# A nanobody against a TACK group peroxiredoxin

Let's begin with a methionine. It sits in a helix of our target, a peroxiredoxin from the TACK group of archaea, and the starting nanobody gathers aromatic side chains around it. The structures and binding effects I describe are all model predictions, so experiments might tell a different story.

Here is the target: MAKVGIVLGTNELSKVLYAGMWAVISASMGDEVIVFATMDGVKAFLKENPDFKVTDEASKKVKESKEDVLSYYRKAKKTGKLKIYACSYASKLFGLEKGNYDDVVDDIVGITSFQMDLEGGQLLSVW

And here is the starting binder: EVQLVESGGGLVQPGGSLTLSCAASGFTLSSYIVAWYRQAPGKKRELVAGIGPGGFKFYMDSVKGRFTISRDNAKNSVYLQMNSLRAEDTAVYYCAAVRILGIDPPEISFYWGQGTLVTVSS

Predicted starting complex, target first:
């Protein structure tokens, strides 16, 4: 089994969906998947009011479809193969604590901890 | 019987093109996320491209602009058009399909094929 790391640095709706679909298929293949939400990406995982940016054409189409983008992340976690981390720097910048995040977020960690957990895996950056 | 079957692999020169097909039988592919993986000998499997049930497409960076994924629901198939092929694209290509239905409880359906070999060589 391989490891897949996904850095999610944006809350652009189509890109949050892209990362979620990648996570679902990889986890279903048996890969260990780690999503590291940083910068504006942490806003996608807010517990009560996920904050999504809708600026590109793909995001507008996703919004019109009313697809529940976070459902992909919740479903991927049910495989037992997905961990989701929120970046500690980004969390501090926005005044966010663990309790502010959706339950799908496993922990607030620094980039060094993410890099160590990923060790040798495929890295996908979504900005 | 339920299965995914890849086809379209072969030997091609650098700069050439191939179209890979992923055909489903025994189930309807239209509601599935479908993705292409590849694995070269001695290397880790990597996700190449995928397409969602709503038509949203995604690609690994090294294939963007060269590969195009598409879905034909009437033929119950997904295709990977590979252009401007390079030696590093040599691999066995696998098609995988995932569907997650329901909210409580969710059902995860997952299938993948046996692979088709693509060789890019002078």
């Amino acid at each position: 089994m391989a490891k897949v790391g996904i850095v999610l640095g944006t809350n652009e709706l189509s890109k949050v969906l892209y990362a979620g679909m990648w996570a679902v298929i990889s986890a279903s293949m048996g890969d260990e998947v780690i999503v590291f939400a940083t910068m504006d990406g942490v806003k996608a995982f807010l517990k009560e009011n996920p904050d999504f940016k809708v600026t590109d054409e793909a995001s507008k189409k996703v919004k019109e479809s009313k697809e529940d983008v976070l459902s992909y992340y919740r479903k991927a976690k049910k495989t037992g193969k997905l961990k989701i981390y929120a970046c500690s720097y980004a969390s501090k910048l926005f005044g966010l604590e663990k309790g502010n995040y959706d339950d799908v977020v496993d922990d607030i960690v620094g980039i060094t901890s993410f890099q160590m957990d990923l060790e040798g895996g495929q890295l996908l950056s979504v900005w | 019987e339920v299965q995914l079957v890849e086809s379209g692999g072969g030997l091609v020169q650098p700069g050439g093109s191939l179209t890979l097909s992923c055909a489903a039988s025994g189930f309807t592919l239209s509601s599935y996320i479908v993705a292409w993986y590849r694995q070269a000998p001695g290397k880790k499997r990597e996700l190449v491209a995928g397409i969602g049930p709503g038509g949203f497409k995604f690609y690994m960076d090294s294939v963007k602009g060269r590969f195009t994924i598409s879905r034909d629901n009437a033929k119950n198939s997904v295709y990977l058009q590979m252009n401007s092929l390079r030696a590093e694209d040599t691999a066995v290509y696998y098609c995988a399909a995932v569907r997650i239905l329901g909210i409580d409880p969710p059902e995860i359906s997952f299938y993948w094929g046996q692979g088709t070999l693509v060789t890019v060589s002078s």

Numbering runs sequentially along each chain, without an antibody scheme. Our methionine is target Met29, surrounded by binder Tyr37, Arg45, Phe110 and Trp112. Further back along that helical stretch, target Leu17, Tyr18, Met21 and Trp22 meet CDR2, the nanobody's second binding loop. CDR1 touches target Ile25 in between, and CDR3 reaches across to target Lys75 and Lys78.

Each trial mutates the best binder so far, which I call the incumbent, and is ranked against it.

## CDR2 and the surface around target Met21

First we have the binder carrying Gly52His, which is predicted to roughly match the incumbent in binding. The CDR2 glycine only grazes target Met21, whereas histidine rests against it and hydrogen-bonds to target Tyr72. Contacts shift elsewhere, with CDR3 letting go of target Val24 and Ser28, which may offset the gain. We keep the starting design.

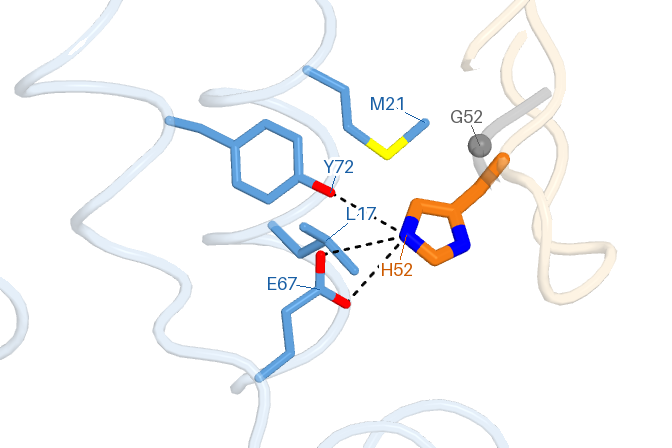
Gly52His near target Met21, Glu67 and Tyr72, with the old side chain in gray, the new one in orange and target residues in blue. The close-ups each come from a single predicted structure, whose polar contacts are dashed; only those that persist from model to model count as bonds in the text.

Applied to this binder, Phe56Val/Val98Ile is predicted to be highly detrimental to binding. In the incumbent, Phe56 of CDR2 lies against target Ser14, Leu17 and Tyr18, while Val98 of CDR3 meets target Ile25 and Ser28. The variant cannot be placed reliably on the target. I suspect the missing ring, but this trial cannot separate the mutations.

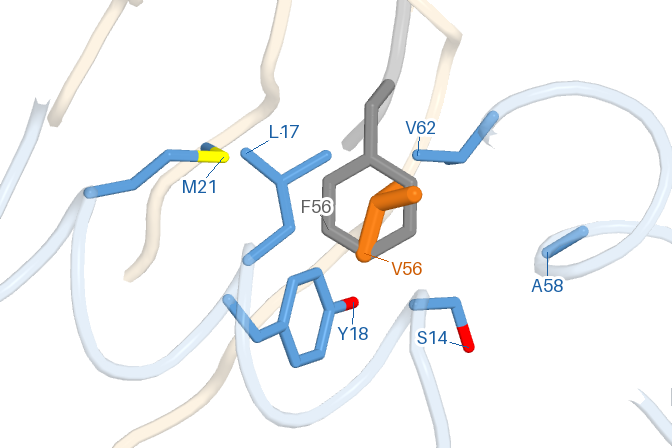
Phe56Val, with target Ser14, Leu17, Tyr18 and Met21.

Relative to the incumbent, Phe56Val/Phe110Tyr makes the predicted interaction weaker. The same ring is removed, and binder Phe110, which touches target Ser28 and Met29 from CDR3, acquires a hydroxyl. Again there is no dependable pose from which to read new contacts. Both pairs share Phe56Val, which strengthens my suspicion without proving it.

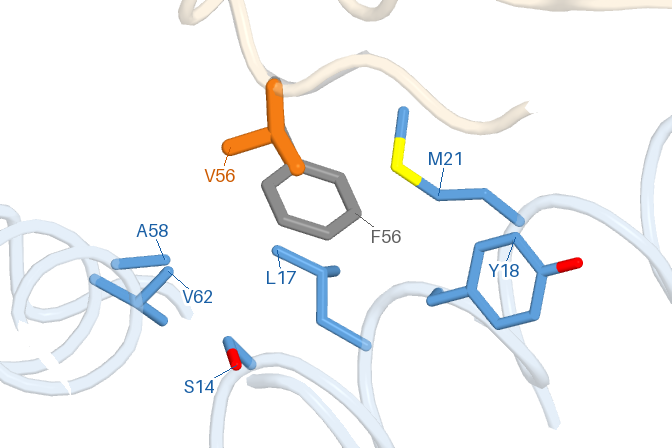
Phe56Val, with the variant laid onto the earlier design's pose beside target Leu17, Tyr18 and Met21.

I'd call Phe58Ile a winner for predicted binding. Either side chain at this CDR2 position contacts target Tyr18, Met21 and Trp22. Meanwhile, binder Tyr37 gains a hydrogen bond to the backbone of target Ile25, and binder Val98 loses touch with that residue. Perhaps the smaller, branched side chain lets the surfaces settle together more comfortably. We carry it forward.

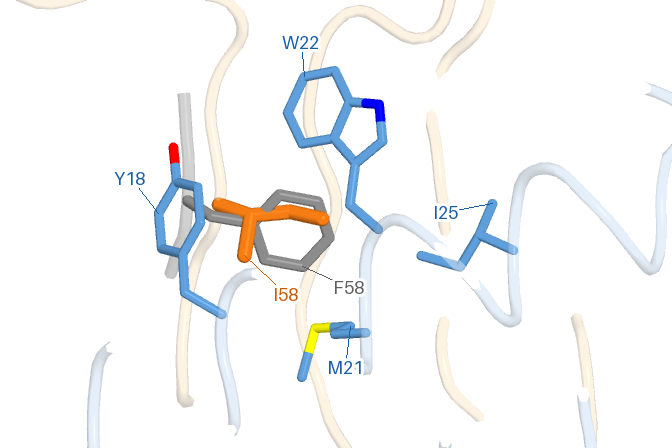
Phe58Ile among target Tyr18, Met21, Trp22 and Ile25.

Next is the binder carrying Lys57Trp, which is expected to bind far less well than the incumbent. The CDR2 lysine only brushes target Tyr18, and tryptophan finds no lasting partner. Next door, binder Phe56 loses contact with target Ser14 and Met21, so the added bulk may disturb a useful neighbor while contributing nothing itself.

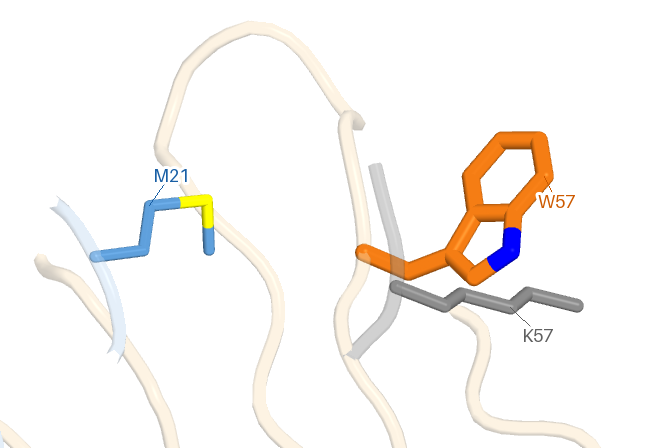
Lys57Trp, with target Met21.

Applied to the incumbent, Gly54Tyr is predicted to be highly beneficial for binding. Glycine has no consistent contact here, but tyrosine reaches target Ser65 and the loop residue Glu67. Its broad ring apparently extends CDR2 over additional surface, a reminder that even polar residues offer carbon atoms to pack against. This becomes the incumbent.

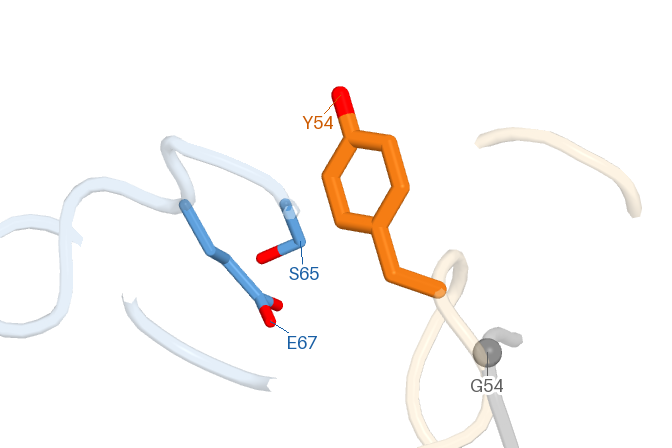
Gly54Tyr beside target Ser65 and Glu67.

Compared with that design, Phe56Tyr makes the modelled interaction far weaker. Phenylalanine now touches target Ser14, Leu17, Tyr18, Met21 and Val62, whereas tyrosine meets only target Lys15 and Tyr18. The whole binder shifts, with its Ala35 and Leu47 leaving target Ile25 and its Ile33 leaving target Tyr72. I infer that this largely nonpolar pocket accommodates a hydroxyl poorly.

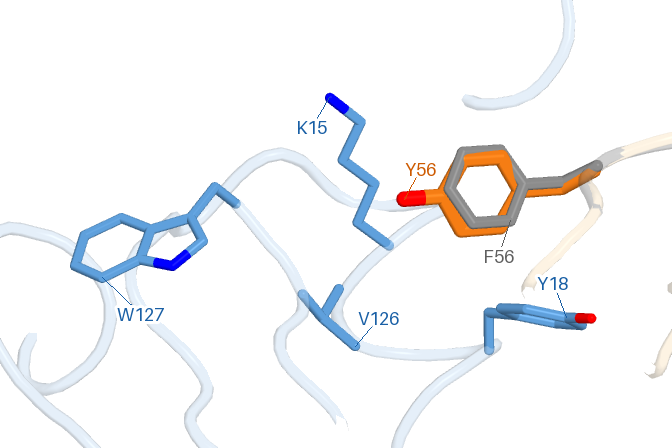
Phe56Tyr, with the old binder laid onto the new pose near target Lys15, Tyr18, Val126 and Trp127.

I'd call Gly52Asn/Tyr59Phe a predicted winner for binding. Where glycine only skims target Met21 and Tyr72, asparagine packs against the methionine and hydrogen-bonds to target Glu67 and Tyr72. Binder position 59 keeps its hydrogen bond to target Tyr18, which comes from the backbone and needs no hydroxyl on the binder's ring.

Further away, binder Asp104 gains a salt bridge to target Lys78, while binder Ile33 leaves target Met21. The asparagine's bonds are a tempting explanation, but neither mutation is tested alone. Both go forward.

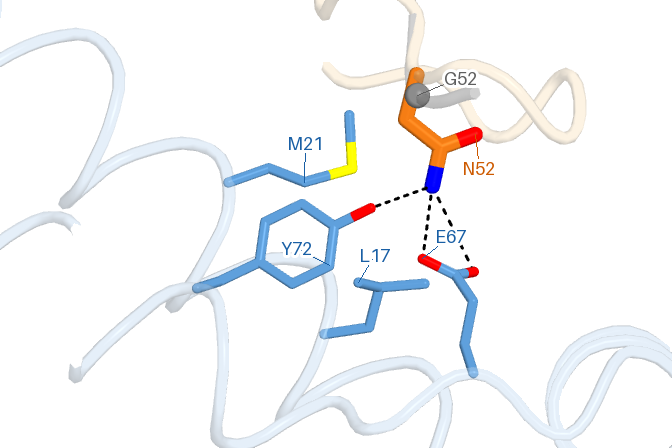
Gly52Asn among target Leu17, Met21, Glu67 and Tyr72.

## CDR1 and target Ile25

Now take the binder carrying Ala35Met, whose computed binding falls far below the incumbent's. Alanine sets its methyl group against target Ile25, and with methionine no trustworthy pose emerges. Binder Tyr37 and Leu47 crowd around the same isoleucine, so there is probably too little room for a long side chain.

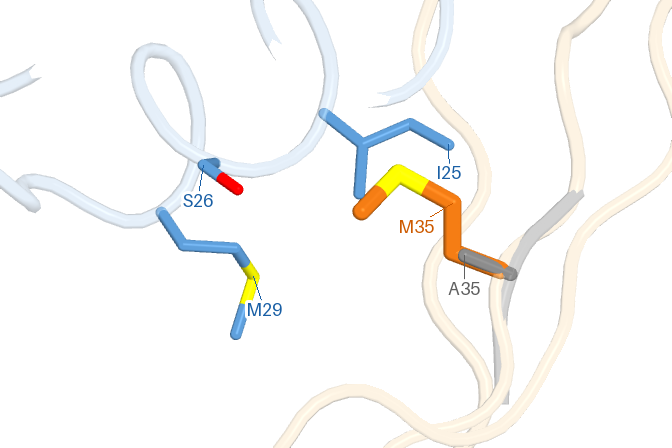
Ala35Met, with the variant laid onto the earlier design's pose by target Ile25, Ser26 and Met29.

## CDR3, from target Ser28 to Lys78

In this binder, Ile100Val is predicted to be about neutral for binding. Valine is a carbon smaller but keeps the contacts with target Tyr72 and Lys75, suggesting that the extra carbon is dispensable. Binder Ile33 regains target Met21, while binder Asp104 loses its salt bridge to target Lys78. The incumbent stays.

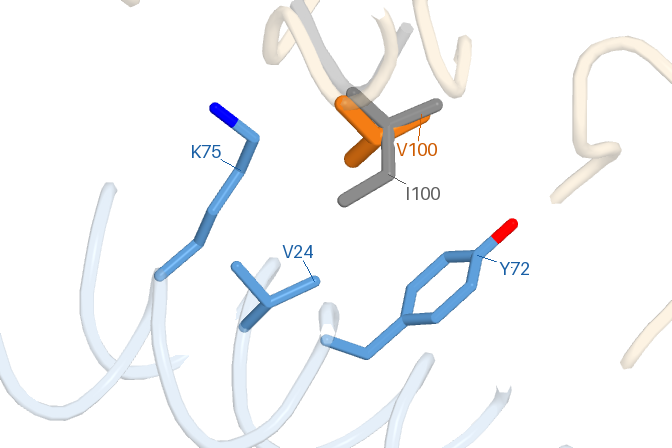
Ile100Val near target Val24, Tyr72 and Lys75.

Relative to the incumbent, Ile100Gln weakens the predicted interaction. Packing against target Tyr72 and Lys75 gives way to a hydrogen bond from the binder's backbone to that lysine. Binder Asp104 loses its salt bridges to target Lys75 and Lys78, and binder Tyr54 leaves target Ser65. A polar amide seems a poor substitute for hydrocarbon beside a ring and a lysine's carbon chain.

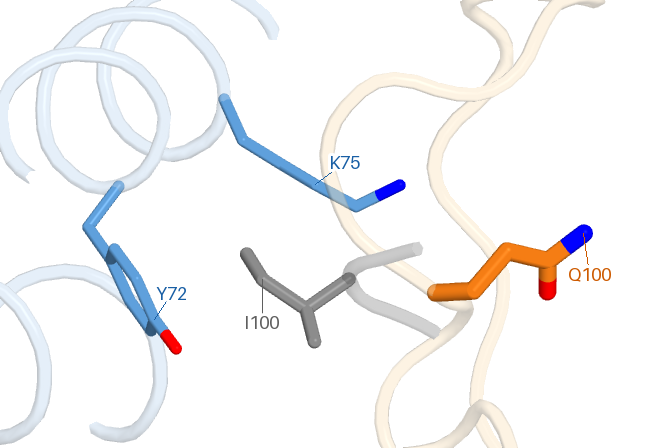
Ile100Gln beside target Tyr72 and Lys75.

I'd call Phe59Pro/Val98Ile a loser for predicted binding. At binder position 98, isoleucine keeps target Ser28 and adds target Ile25. Back in CDR2, though, proline loses the backbone hydrogen bond to target Tyr18, and the salt bridge to target Lys78 also goes. Proline has no amide hydrogen and constrains the backbone, making it a plausible cause, although the isoleucine may contribute.

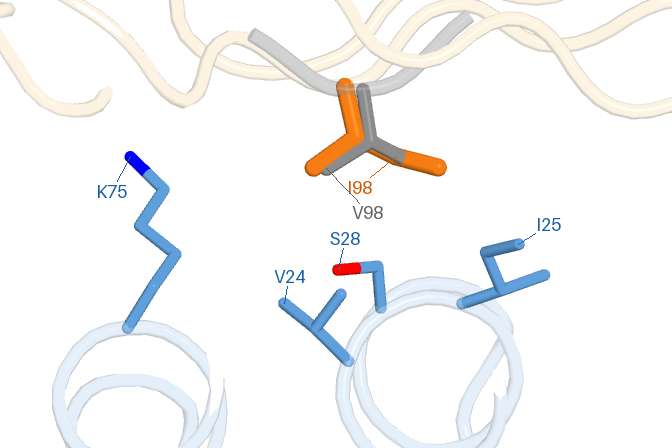
Val98Ile among target Val24, Ile25, Ser28 and Lys75.

Here is the binder carrying Tyr54Asn/Val98His, predicted to bind far more weakly than the incumbent. Asparagine trades the ring's packing against target Ser65 and Glu67 for a hydrogen bond to the glutamate. Histidine hardly engages target Ile25 or Ser28, whereas valine rests against the serine. CDR3 also loses packing against target Lys75 and its salt bridges to target Lys75 and Lys78. Both mutations give up close contact, so either could be responsible.

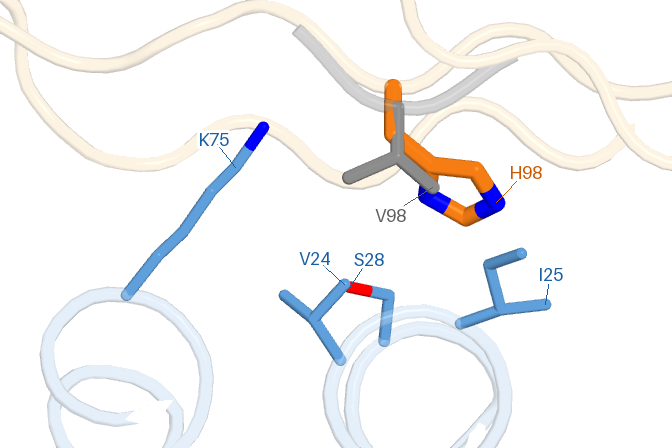
Val98His, with target Val24, Ile25, Ser28 and Lys75.

## CDR2 beside target Trp22 and Glu67

Applied to the incumbent, Ile58Met is predicted to be detrimental to binding. Methionine touches target Tyr18, Met21 and Trp22 just as isoleucine does, so the contacts don't explain the result. Since isoleucine also outranks phenylalanine, my guess is that a compact, branched shape suits this spot.

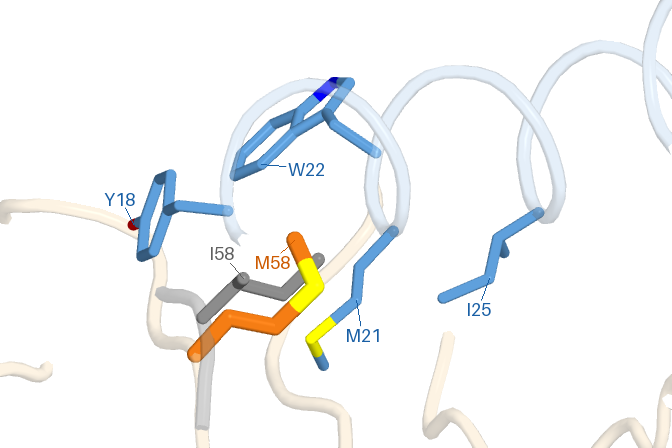
Ile58Met beside target Tyr18, Met21, Trp22 and Ile25.

Set against the incumbent, Tyr54Lys makes the computed interaction weaker. Lysine keeps contact with target Glu67, forms a salt bridge to it and hydrogen-bonds to the backbone of target Ser65. However, the ring's packing against that serine disappears. In CDR3, Pro106 picks up target Lys78, but Ile100 leaves target Tyr72 and Asp104 loses its bridge to target Lys75. Pairing charges means shedding water and restraining a flexible chain, which may leave too little gain to replace the ring.

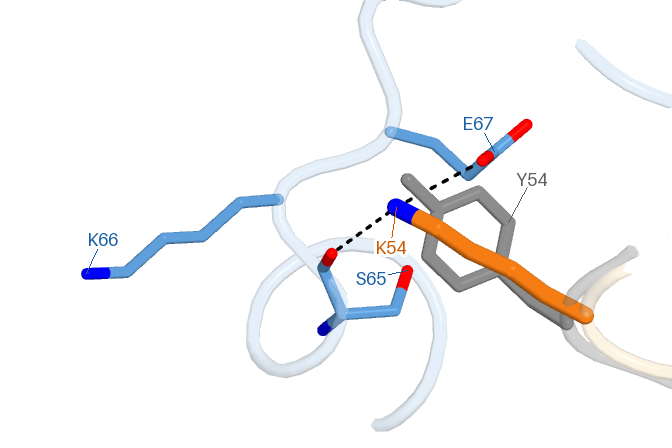
Tyr54Lys near target Ser65, Lys66 and Glu67.

## Around target Tyr72, Met29 and Leu17

I'd call Ile100Tyr a predicted loser for binding. Tyrosine retains target Tyr72 and Lys75 as partners, and its backbone adds a hydrogen bond to the lysine. Yet binder Asp104 loses its bridge to target Lys78, and binder Phe110 leaves target Ser28. Fitting in a large ring may unsettle the rest of CDR3.

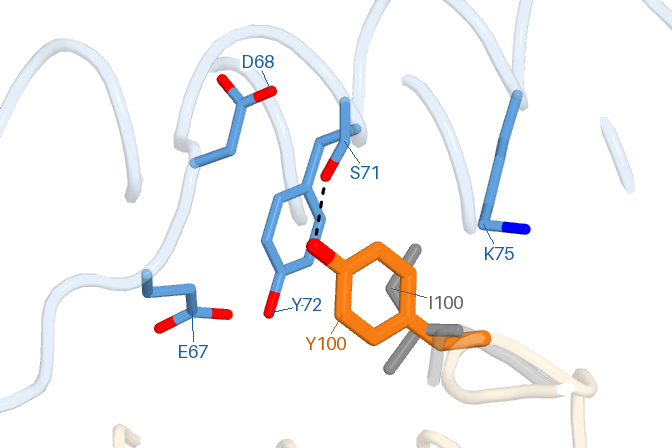
Ile100Tyr, with target Ser71, Tyr72 and Lys75.

Consider the binder carrying Phe110Tyr, which is expected to bind about as well as the incumbent. The ring stays on target Met29 but leaves target Ser28. Binder Ala96 gains contact with that methionine, while binder Asp104 loses its salt bridges. The hydroxyl appears tolerable, which points further toward Phe56Val as the problem in their earlier pairing, though the background differs. We keep phenylalanine.

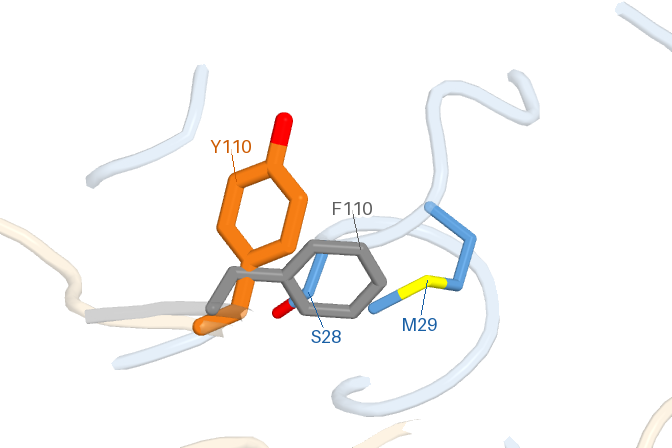
Phe110Tyr beside target Ser28 and Met29.

Applied to this binder, Phe56Tyr/Arg99Ser is predicted to harm binding. Phenylalanine sits against target Leu17, Met21 and Val62. Tyrosine gives up the valine, adds target Ser14 and Tyr18, and hydrogen-bonds to the serine's backbone. In CDR3, position 99 only grazes target Lys75 before and after. The earlier single mutation makes me suspect the hydroxyl, but I cannot exclude an effect of losing the arginine.

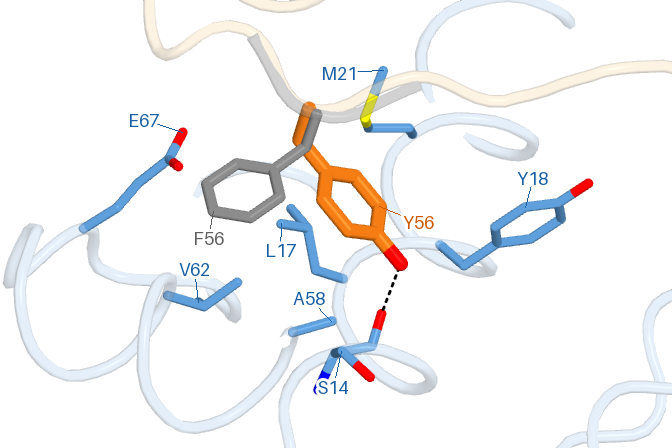
Phe56Tyr among target Ser14, Leu17, Tyr18, Met21 and Val62.

## The whole interface

The best design in this series carries Gly52Asn/Gly54Tyr/Phe58Ile/Tyr59Phe, all in CDR2. Its predicted binding is far better than the starting design's, and its interface is modelled with confidence.

Here is its sequence: EVQLVESGGGLVQPGGSLTLSCAASGFTLSSYIVAWYRQAPGKKRELVAGINPYGFKIFMDSVKGRFTISRDNAKNSVYLQMNSLRAEDTAVYYCAAVRILGIDPPEISFYWGQGTLVTVSS

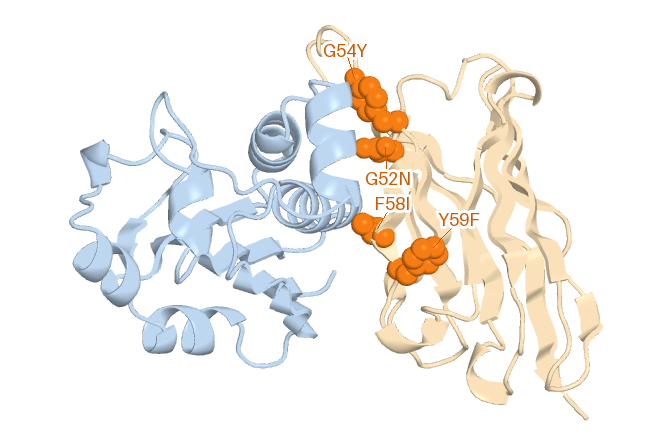
The whole final complex, with the target in pale blue, the binder in pale orange and side chains that differ from the start as orange spheres.

So what does this target want from a binder? The predictions favor a close-fitting, nonpolar cover for its helical face. That means binder Phe56 against target Leu17, Met21 and Val62, binder Ile58 against target Tyr18, Met21 and Trp22, and the binder's small Ala35 against target Ile25. Aromatic rings surround target Met29, with either phenylalanine or tyrosine serving at binder position 110.

Beside that face, they favor tyrosine at binder position 54, lying over target Ser65 and Glu67, and isoleucine or valine at binder position 100, against target Tyr72 and Lys75. They also favor binder Asn52 and Phe59 as a pair, with the asparagine bonding to target Glu67 and Tyr72 and the phenylalanine's backbone to target Tyr18.

On the binder, they discourage bulk at 35, tryptophan at 57, a hydroxyl at 56, methionine at 58, lysine at 54, and glutamine or tyrosine at 100. Valine at 56, asparagine at 54, proline at 59 and replacements for Val98 are suspect, though seen only alongside other mutations. Above all, the predictions favor preserving snug packing, since a new hydrogen bond or salt bridge does not reliably repay its loss.